Side-chain swaps in a minibinder against a HicB family protein

A surface that mixes nonpolar side chains with acids and amides asks a binder to cover the former without depriving the latter of hydrogen bonds. This was the problem posed to a 75-residue minibinder by a largely helical site on a HicB family protein from Kyrpidia spormannii. All structures and outcomes here were computed and remain unverified by experiment.

Target sequence: MRFLLSGYRFKVEYQQEDDGTFTGTLDAFDIAANAPTVEELKRELAKEAVEYANEYMEEFQLYFNVPNRKHHAPYVLNVLIQDDLAGVVGLLDA

Starting binder: EKIYIYALEGKLIIVFYDDGDEIVFEFEVPSDSDLKNDEKYALELISDVIKSLEERGIRLTTRKYRKLLKLIFKV

Folding the sequences together gives this model.
């Protein structure tokens, strides 16, 4: 089976702060983080995406049946199918 | 308690063992086709699986969900 989920990737929007750190967001999940480098930022955003995906699955009928969150489902599944955090980082396009 | 998840003859099969009891769930996974790869169809299948498990008070671990998803998407 092909990955129909392969198109459910995250765009990372980020900016450098006055102190040299980076603040960024994932477009799909409304998740934000701050880190000293863009690479660390992506890792932190990926960790938060995994945490949200786990919450979503723990209460799937609640999350999936709320109109504001139903469209998150394919992103959640694409996060969960990854073998490790590096795989989830690979879904992030900065 | 033990949970086994596997695919057999175009079906997704989940077996739950609890205190000597065996509960078996079977779901049709359509043959490999463009319709089978429809995200809406796959999401509704997953929703139905989770609903059936919840009706019996069964919760899967993250690792078991990953295995379930890999069997449905055949990855």
């Amino acid at each position: 089976m092909r990955f129909l989920l392969s198109g459910y990737r995250f765009k990372v929007e980020y900016q450098q702060e006055d102190d040299g750190t980076f603040t960024g967001t994932l477009d799909a999940f409304d998740i934000a983080a701050n880190a000293p480098t863009v690479e660390e930022l992506k890792r932190e955003l990926a960790k938060e995406a995994v945490e949200y995906a786990n919450e979503y699955m723990e209460e799937f009928q609640l999350y999936f049946n709320v109109p504001n969150r139903k469209h998150h489902a394919p992103y959640v599944l694409n996060v969960l199918i990854q073998d490790d955090l590096a795989g989830v980082v690979g879904l992030l396009d900065a | 308690e033990k949970i086994y998840i596997y695919a057999l003859e175009g079906k997704l099969i989940i077996v739950f063992y609890d205190d000597g009891d065996e509960i078996v769930f079977e779901f049709e996974v359509p043959s490999d086709s463009d319709l089978k790869n429809d995200e809406k169809y796959a999401l509704e299948l997953i929703s139905d699986v989770i609903k059936s498990l919840e009706e019996r008070g069964i919760r899967l671990t993250t690792r078991k969900y990953r295995k379930l998803l890999k069997l449905i998407f055949k990855v």

The binder met the target mainly through its second and third helices. Each mutant was made from the running best and compared with it.

K70V left the binder weaker than the start, as modelled. In helix 3, binder Lys70 had rested against target Ile81 and formed a salt bridge with Asp83. Valine kept only the nonpolar contact, so the missing charge pair probably contributed to the decline. The swap was dropped.

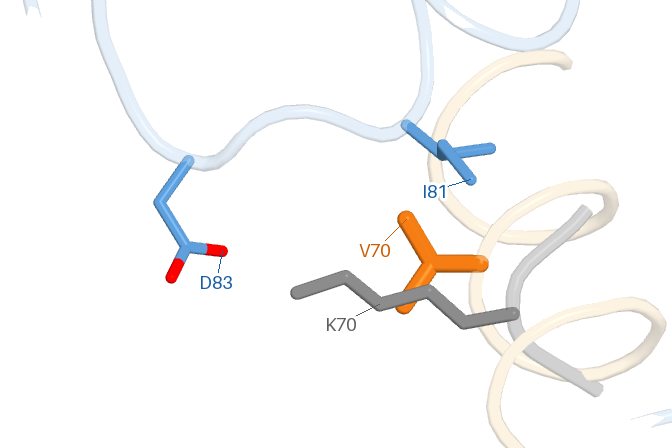
K70V beside target Ile81 and Asp83, with the old side chain gray, the new one orange and target residues blue. Here and below, any dashes link polar atoms that lie close in one sampled model; only those that persist from model to model count as bonds in the text.

Modelled together, I50S and E54R seemed to help binding. In helix 2, the smaller Ser50 still met target Phe60. Binder Glu54 had only grazed target Gln61, whereas arginine paired with target Glu59. Replacing an acid with a base near an acidic patch plausibly helped, although neither swap was tested alone. This mutant became the running best.

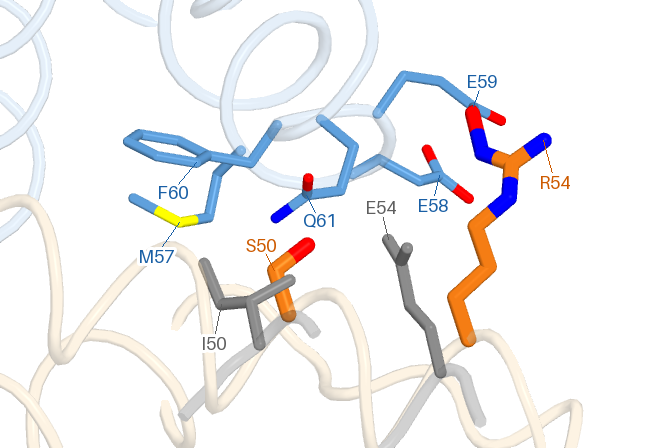
I50S and E54R with target Met57, Glu58, Glu59, Phe60 and Gln61.

Checked in silico, A42L looked like an upgrade. Binder Ala42, in helix 2, had made no lasting contact, but leucine reached target Leu4, Leu5 and Leu77. The longer side chain presumably filled hydrophobic space that a methyl group could not, outweighing the contacts lost by binder Ile46. Leu42 was carried forward.

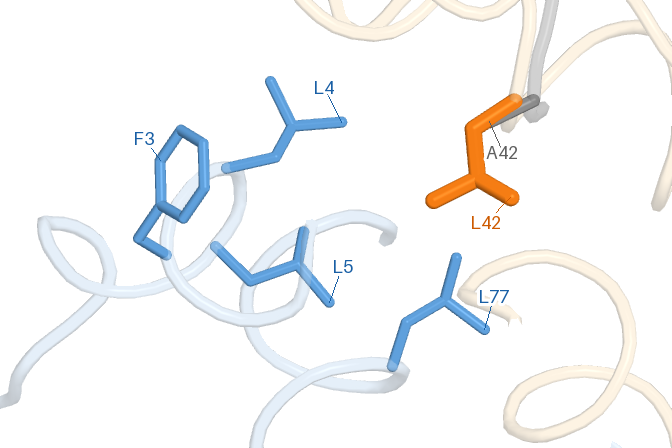
A42L with target Phe3, Leu4, Leu5 and Leu77.

Per the model, L35Y with K36Y probably lowered affinity by a wide margin. In helix 1, binder Leu35 had lain against target Met1, a contact that tyrosine gave up. Lys36 had skimmed target Leu4, and Tyr36 only skimmed Met1 and Leu4. Neither ring appeared to find a snug seat, and both were discarded.

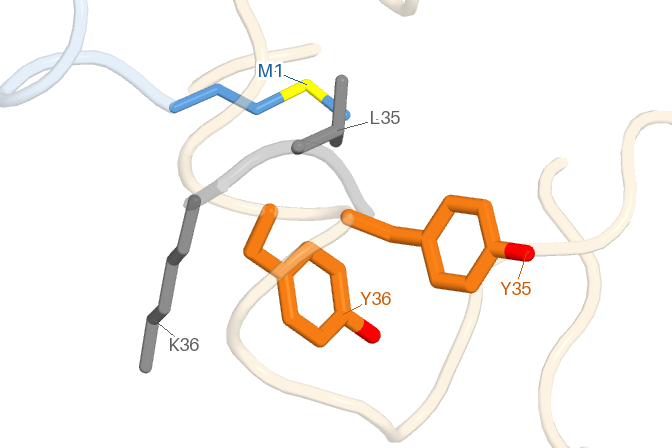
L35Y and K36Y with target Met1.

The mutant carrying D38S underperformed the running best in predicted binding. Binder Asp38, in the loop before helix 2, had no stable partner. Serine touched target Leu4, but binder Leu42 lost target Leu5, which may have been a poor trade. Aspartate stayed.

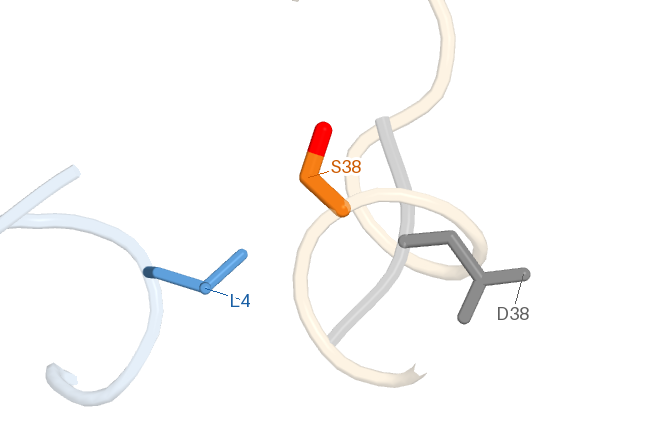
D38S with target Leu4.

After R59K and L68I, computed affinity stood above that of the running best. The binder's loop residue Arg59 had merely brushed target Glu58, while lysine formed a salt bridge with target Glu59. Position 68, in helix 3, made no steady contact with either side chain. The new charge pair was the more visible explanation, but its effect was not isolated. Both swaps were kept.

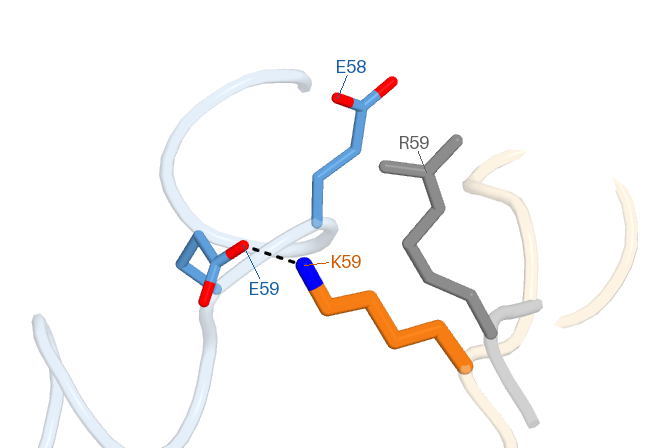
R59K with target Glu58 and Glu59.

P30S, L43V, S50V and V75N together left a much weaker binder in the prediction. Binder loop positions 30 and 75 had no firm contacts before or after, and the new valines in helix 2 kept their predecessors' partners. However, binder Ser47 lost its hydrogen bonds to target Gln61, and binder Arg66 its salt bridge to target Asp83. These indirect losses may have mattered, though no single swap could be blamed. None was retained.

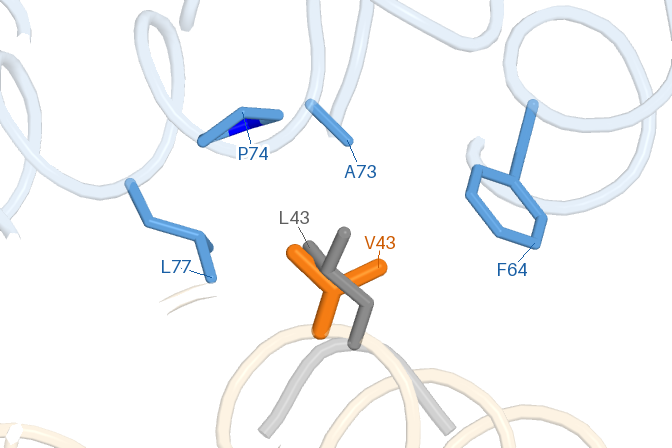
L43V with target Phe64, Ala73, Pro74 and Leu77.

In the calculation, L35F with L43A seemed to hurt binding badly. Binder Leu43 had nestled against target Phe64, Ala73 and Pro74, whereas alanine scarcely reached the target, and neighbouring Leu42 lost target Leu5 and Leu77. In helix 1, Phe35 gave up leucine's faint touch on target Leu4. An underfilled hydrophobic patch was a reasonable inference, and the pair was rejected.

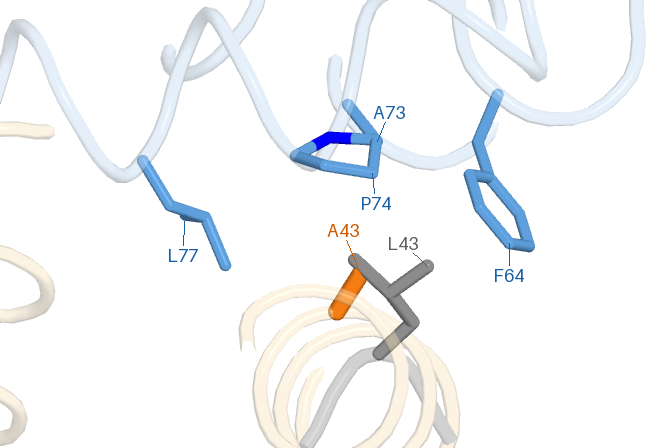
L43A with target Phe64, Ala73, Pro74 and Leu77.

Assessed computationally, the combination of L42F, S47E, K59I and L69V looked like a severe downgrade. The mutant could not be placed reliably on the target, so its contacts were unknown. The swaps had replaced binder leucines seated on target Leu77, a serine hydrogen-bonded to target Gln61 and a lysine paired with target Glu59. Any of these could have mattered, and the running best was unchanged.

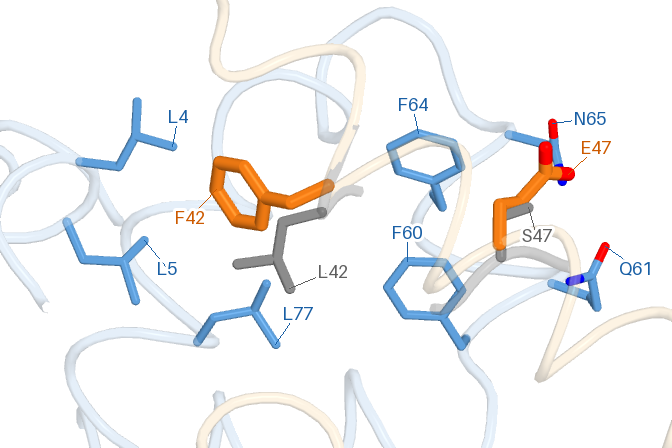
L42F and S47E with target Leu4, Leu5, Phe60, Gln61, Phe64 and Leu77.

According to the model, L43V alone probably reduced affinity. Valine still met target Phe64, Ala73 and Pro74, but binder Leu42 lost target Leu77, and Ser47 lost a hydrogen bond to target Gln61. The shorter, beta-branched side chain may have shifted how helix 2 sat in this background. Leucine was retained.

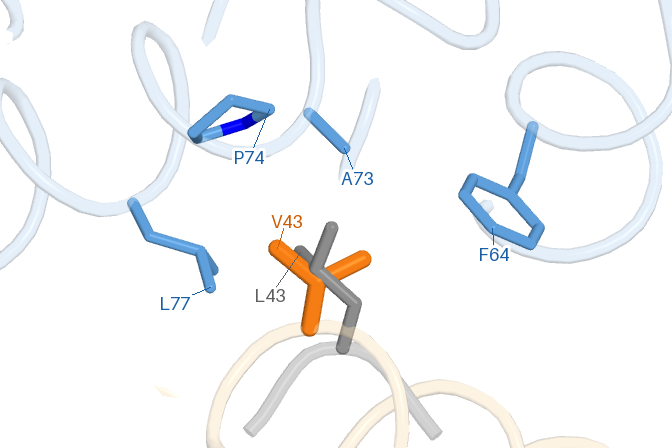
L43V with target Phe64, Ala73, Pro74 and Leu77.

The mutant bearing S50T, T62K, L69S and F73V fell far short of the running best in predicted binding and was set aside. No trustworthy complex emerged. Previously, binder Ser50 had met target Phe60 and Gln61, and Thr62 had met target Asn54 and Met57. Binder Leu69 had covered target Leu77, Leu80 and Ile81, sharing the last with Phe73. Stripping nonpolar bulk from helix 3 was one possible cause.

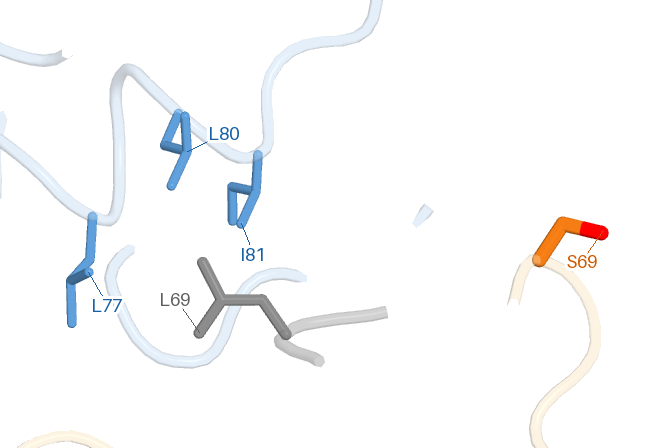
L69S laid onto the earlier design's pose, with target Leu77, Leu80 and Ile81.

After D38S and S47N, expected affinity stood far below that of the running best. Binder Ser38 again touched target Leu4 as Leu42 lost target Leu5. Asn47 stayed against target Phe60 and Phe64 but hydrogen-bonded to Asn65, where serine had bonded to Gln61. Either disturbance could have contributed, and the mutant was dropped.

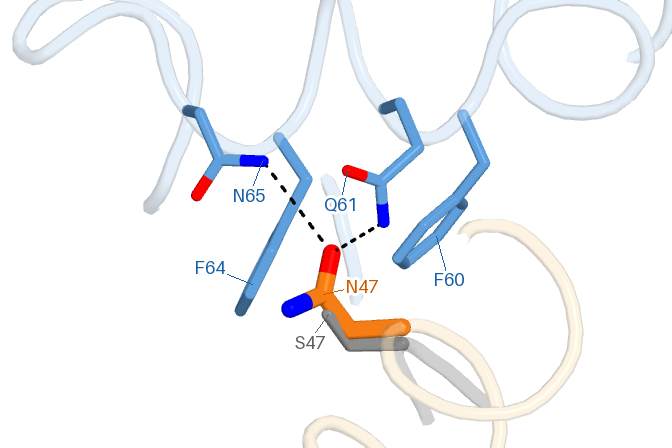
S47N with target Phe60, Gln61, Phe64 and Asn65.

L43V, S47N, T62A and K67E together left the binder stronger, as modelled. Binder Val43 kept target Phe64 and Ala73 but not Pro74, and this time Asn47 hydrogen-bonded to target Gln61. In helix 3, Ala62 retained target Asn54 and exchanged Met57 for Glu58, adding a backbone hydrogen bond there. Position 67 still had no steady partner, while binder Ile46 gained target Leu77. Since L43V and S47N had both appeared in poorer mutants, their effects seemed to depend on the accompanying swaps. All four were carried forward.

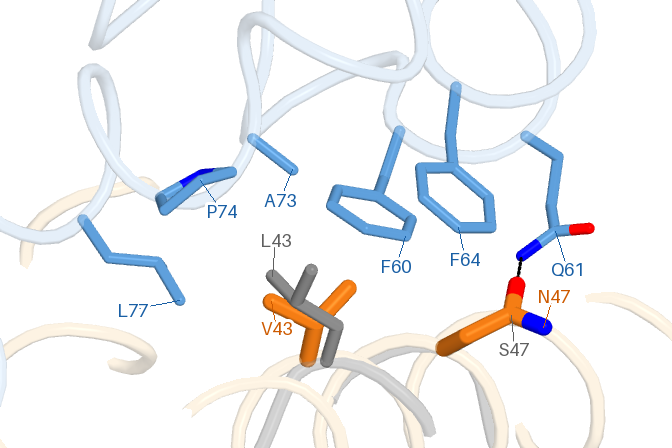
L43V and S47N with target Phe60, Gln61, Phe64, Ala73, Pro74 and Leu77.

On modelling, D34E with K51Q seemed neutral for binding. Neither acid at binder position 34, in helix 1, engaged the target, and Gln51 in helix 2 leaned on target Gln61 as lysine had. That contact apparently needed no charge. The running best stayed as it was.

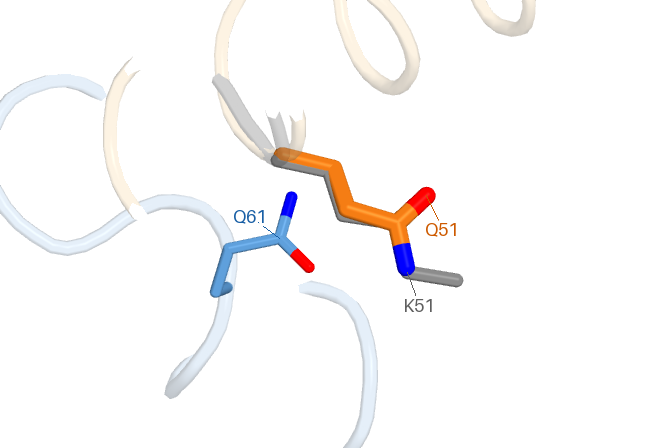
K51Q with target Gln61.

Examined in silico, E39R with K59E looked like a major downgrade. In helix 2, binder Glu39 had lain against target Leu4 and Tyr8 and hydrogen-bonded to the tyrosine, whereas arginine kept only the packing against Tyr8. Glutamate at binder position 59 forfeited the salt bridge to target Glu59 and brought a negative charge near target Glu58. Both charge reversals were plausible liabilities, and neither was kept.

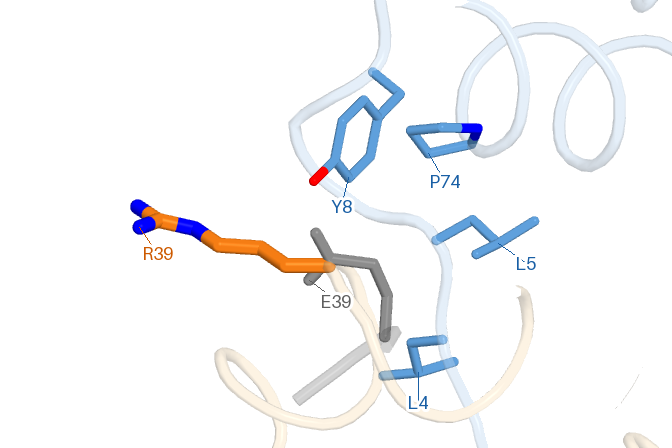
E39R with target Leu4, Leu5, Tyr8 and Pro74.

Per the model, D34E with D38S probably lowered affinity. Binder position 34 remained unengaged. Ser38 settled against target Leu4, which aspartate had only grazed, but binder Glu39 lost that leucine and Leu42 lost target Leu77. Serine's new contact again seemed to come at its neighbours' expense, and the pair was not adopted.

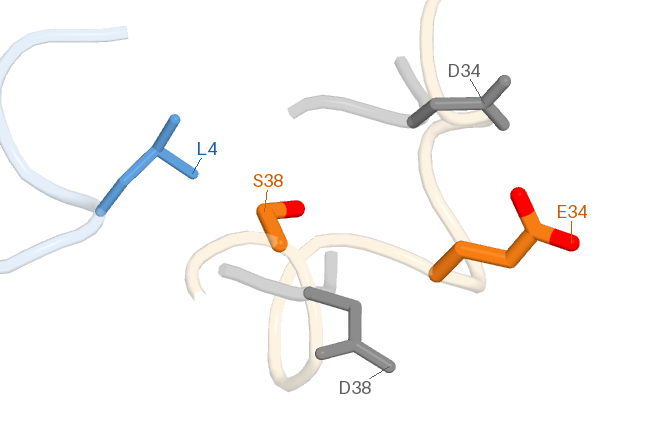
D34E and D38S with target Leu4.

The best design overall carried A42L, L43V, S47N, I50S, E54R, R59K, T62A, K67E and L68I. It was predicted to bind far better than the start, with a confidently modelled interface.

Final binder: EKIYIYALEGKLIIVFYDDGDEIVFEFEVPSDSDLKNDEKYLVELINDVSKSLRERGIKLTARKYREILKLIFKV

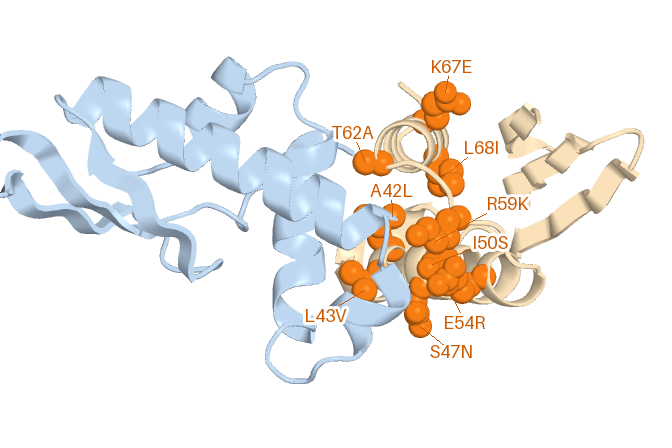
The whole final complex, with the target pale blue, the binder pale orange and side chains that differ from the start as orange spheres.

The predictions favored a nonpolar binder face spanning two helices. In helix 2, this meant leucine at 42 against target Leu4 and Leu77, a branched aliphatic residue at 43 against target Phe64 and Ala73, and Ile46 against target Phe60 and Leu77. In helix 3, Tyr65 covered target Met57, while Leu69 and Phe73 covered the area around target Ile81.

Around this face, the predictions favored matched polar groups: binder Glu39 for target Tyr8, serine or asparagine at 47 and Ser50 for target Gln61, Lys59 for target Glu59, and Arg66 and Lys70 for target Asp83. Val43 and Asn47 were favored only together, alongside Ala62 and Glu67. The changes to avoid were valine at 70 and serine at 38 and, on the less direct evidence of combined swaps, aromatic rings at 35 and 36, alanine at 43, smaller residues at 69 and 73, and reversed charges at 39 and 59.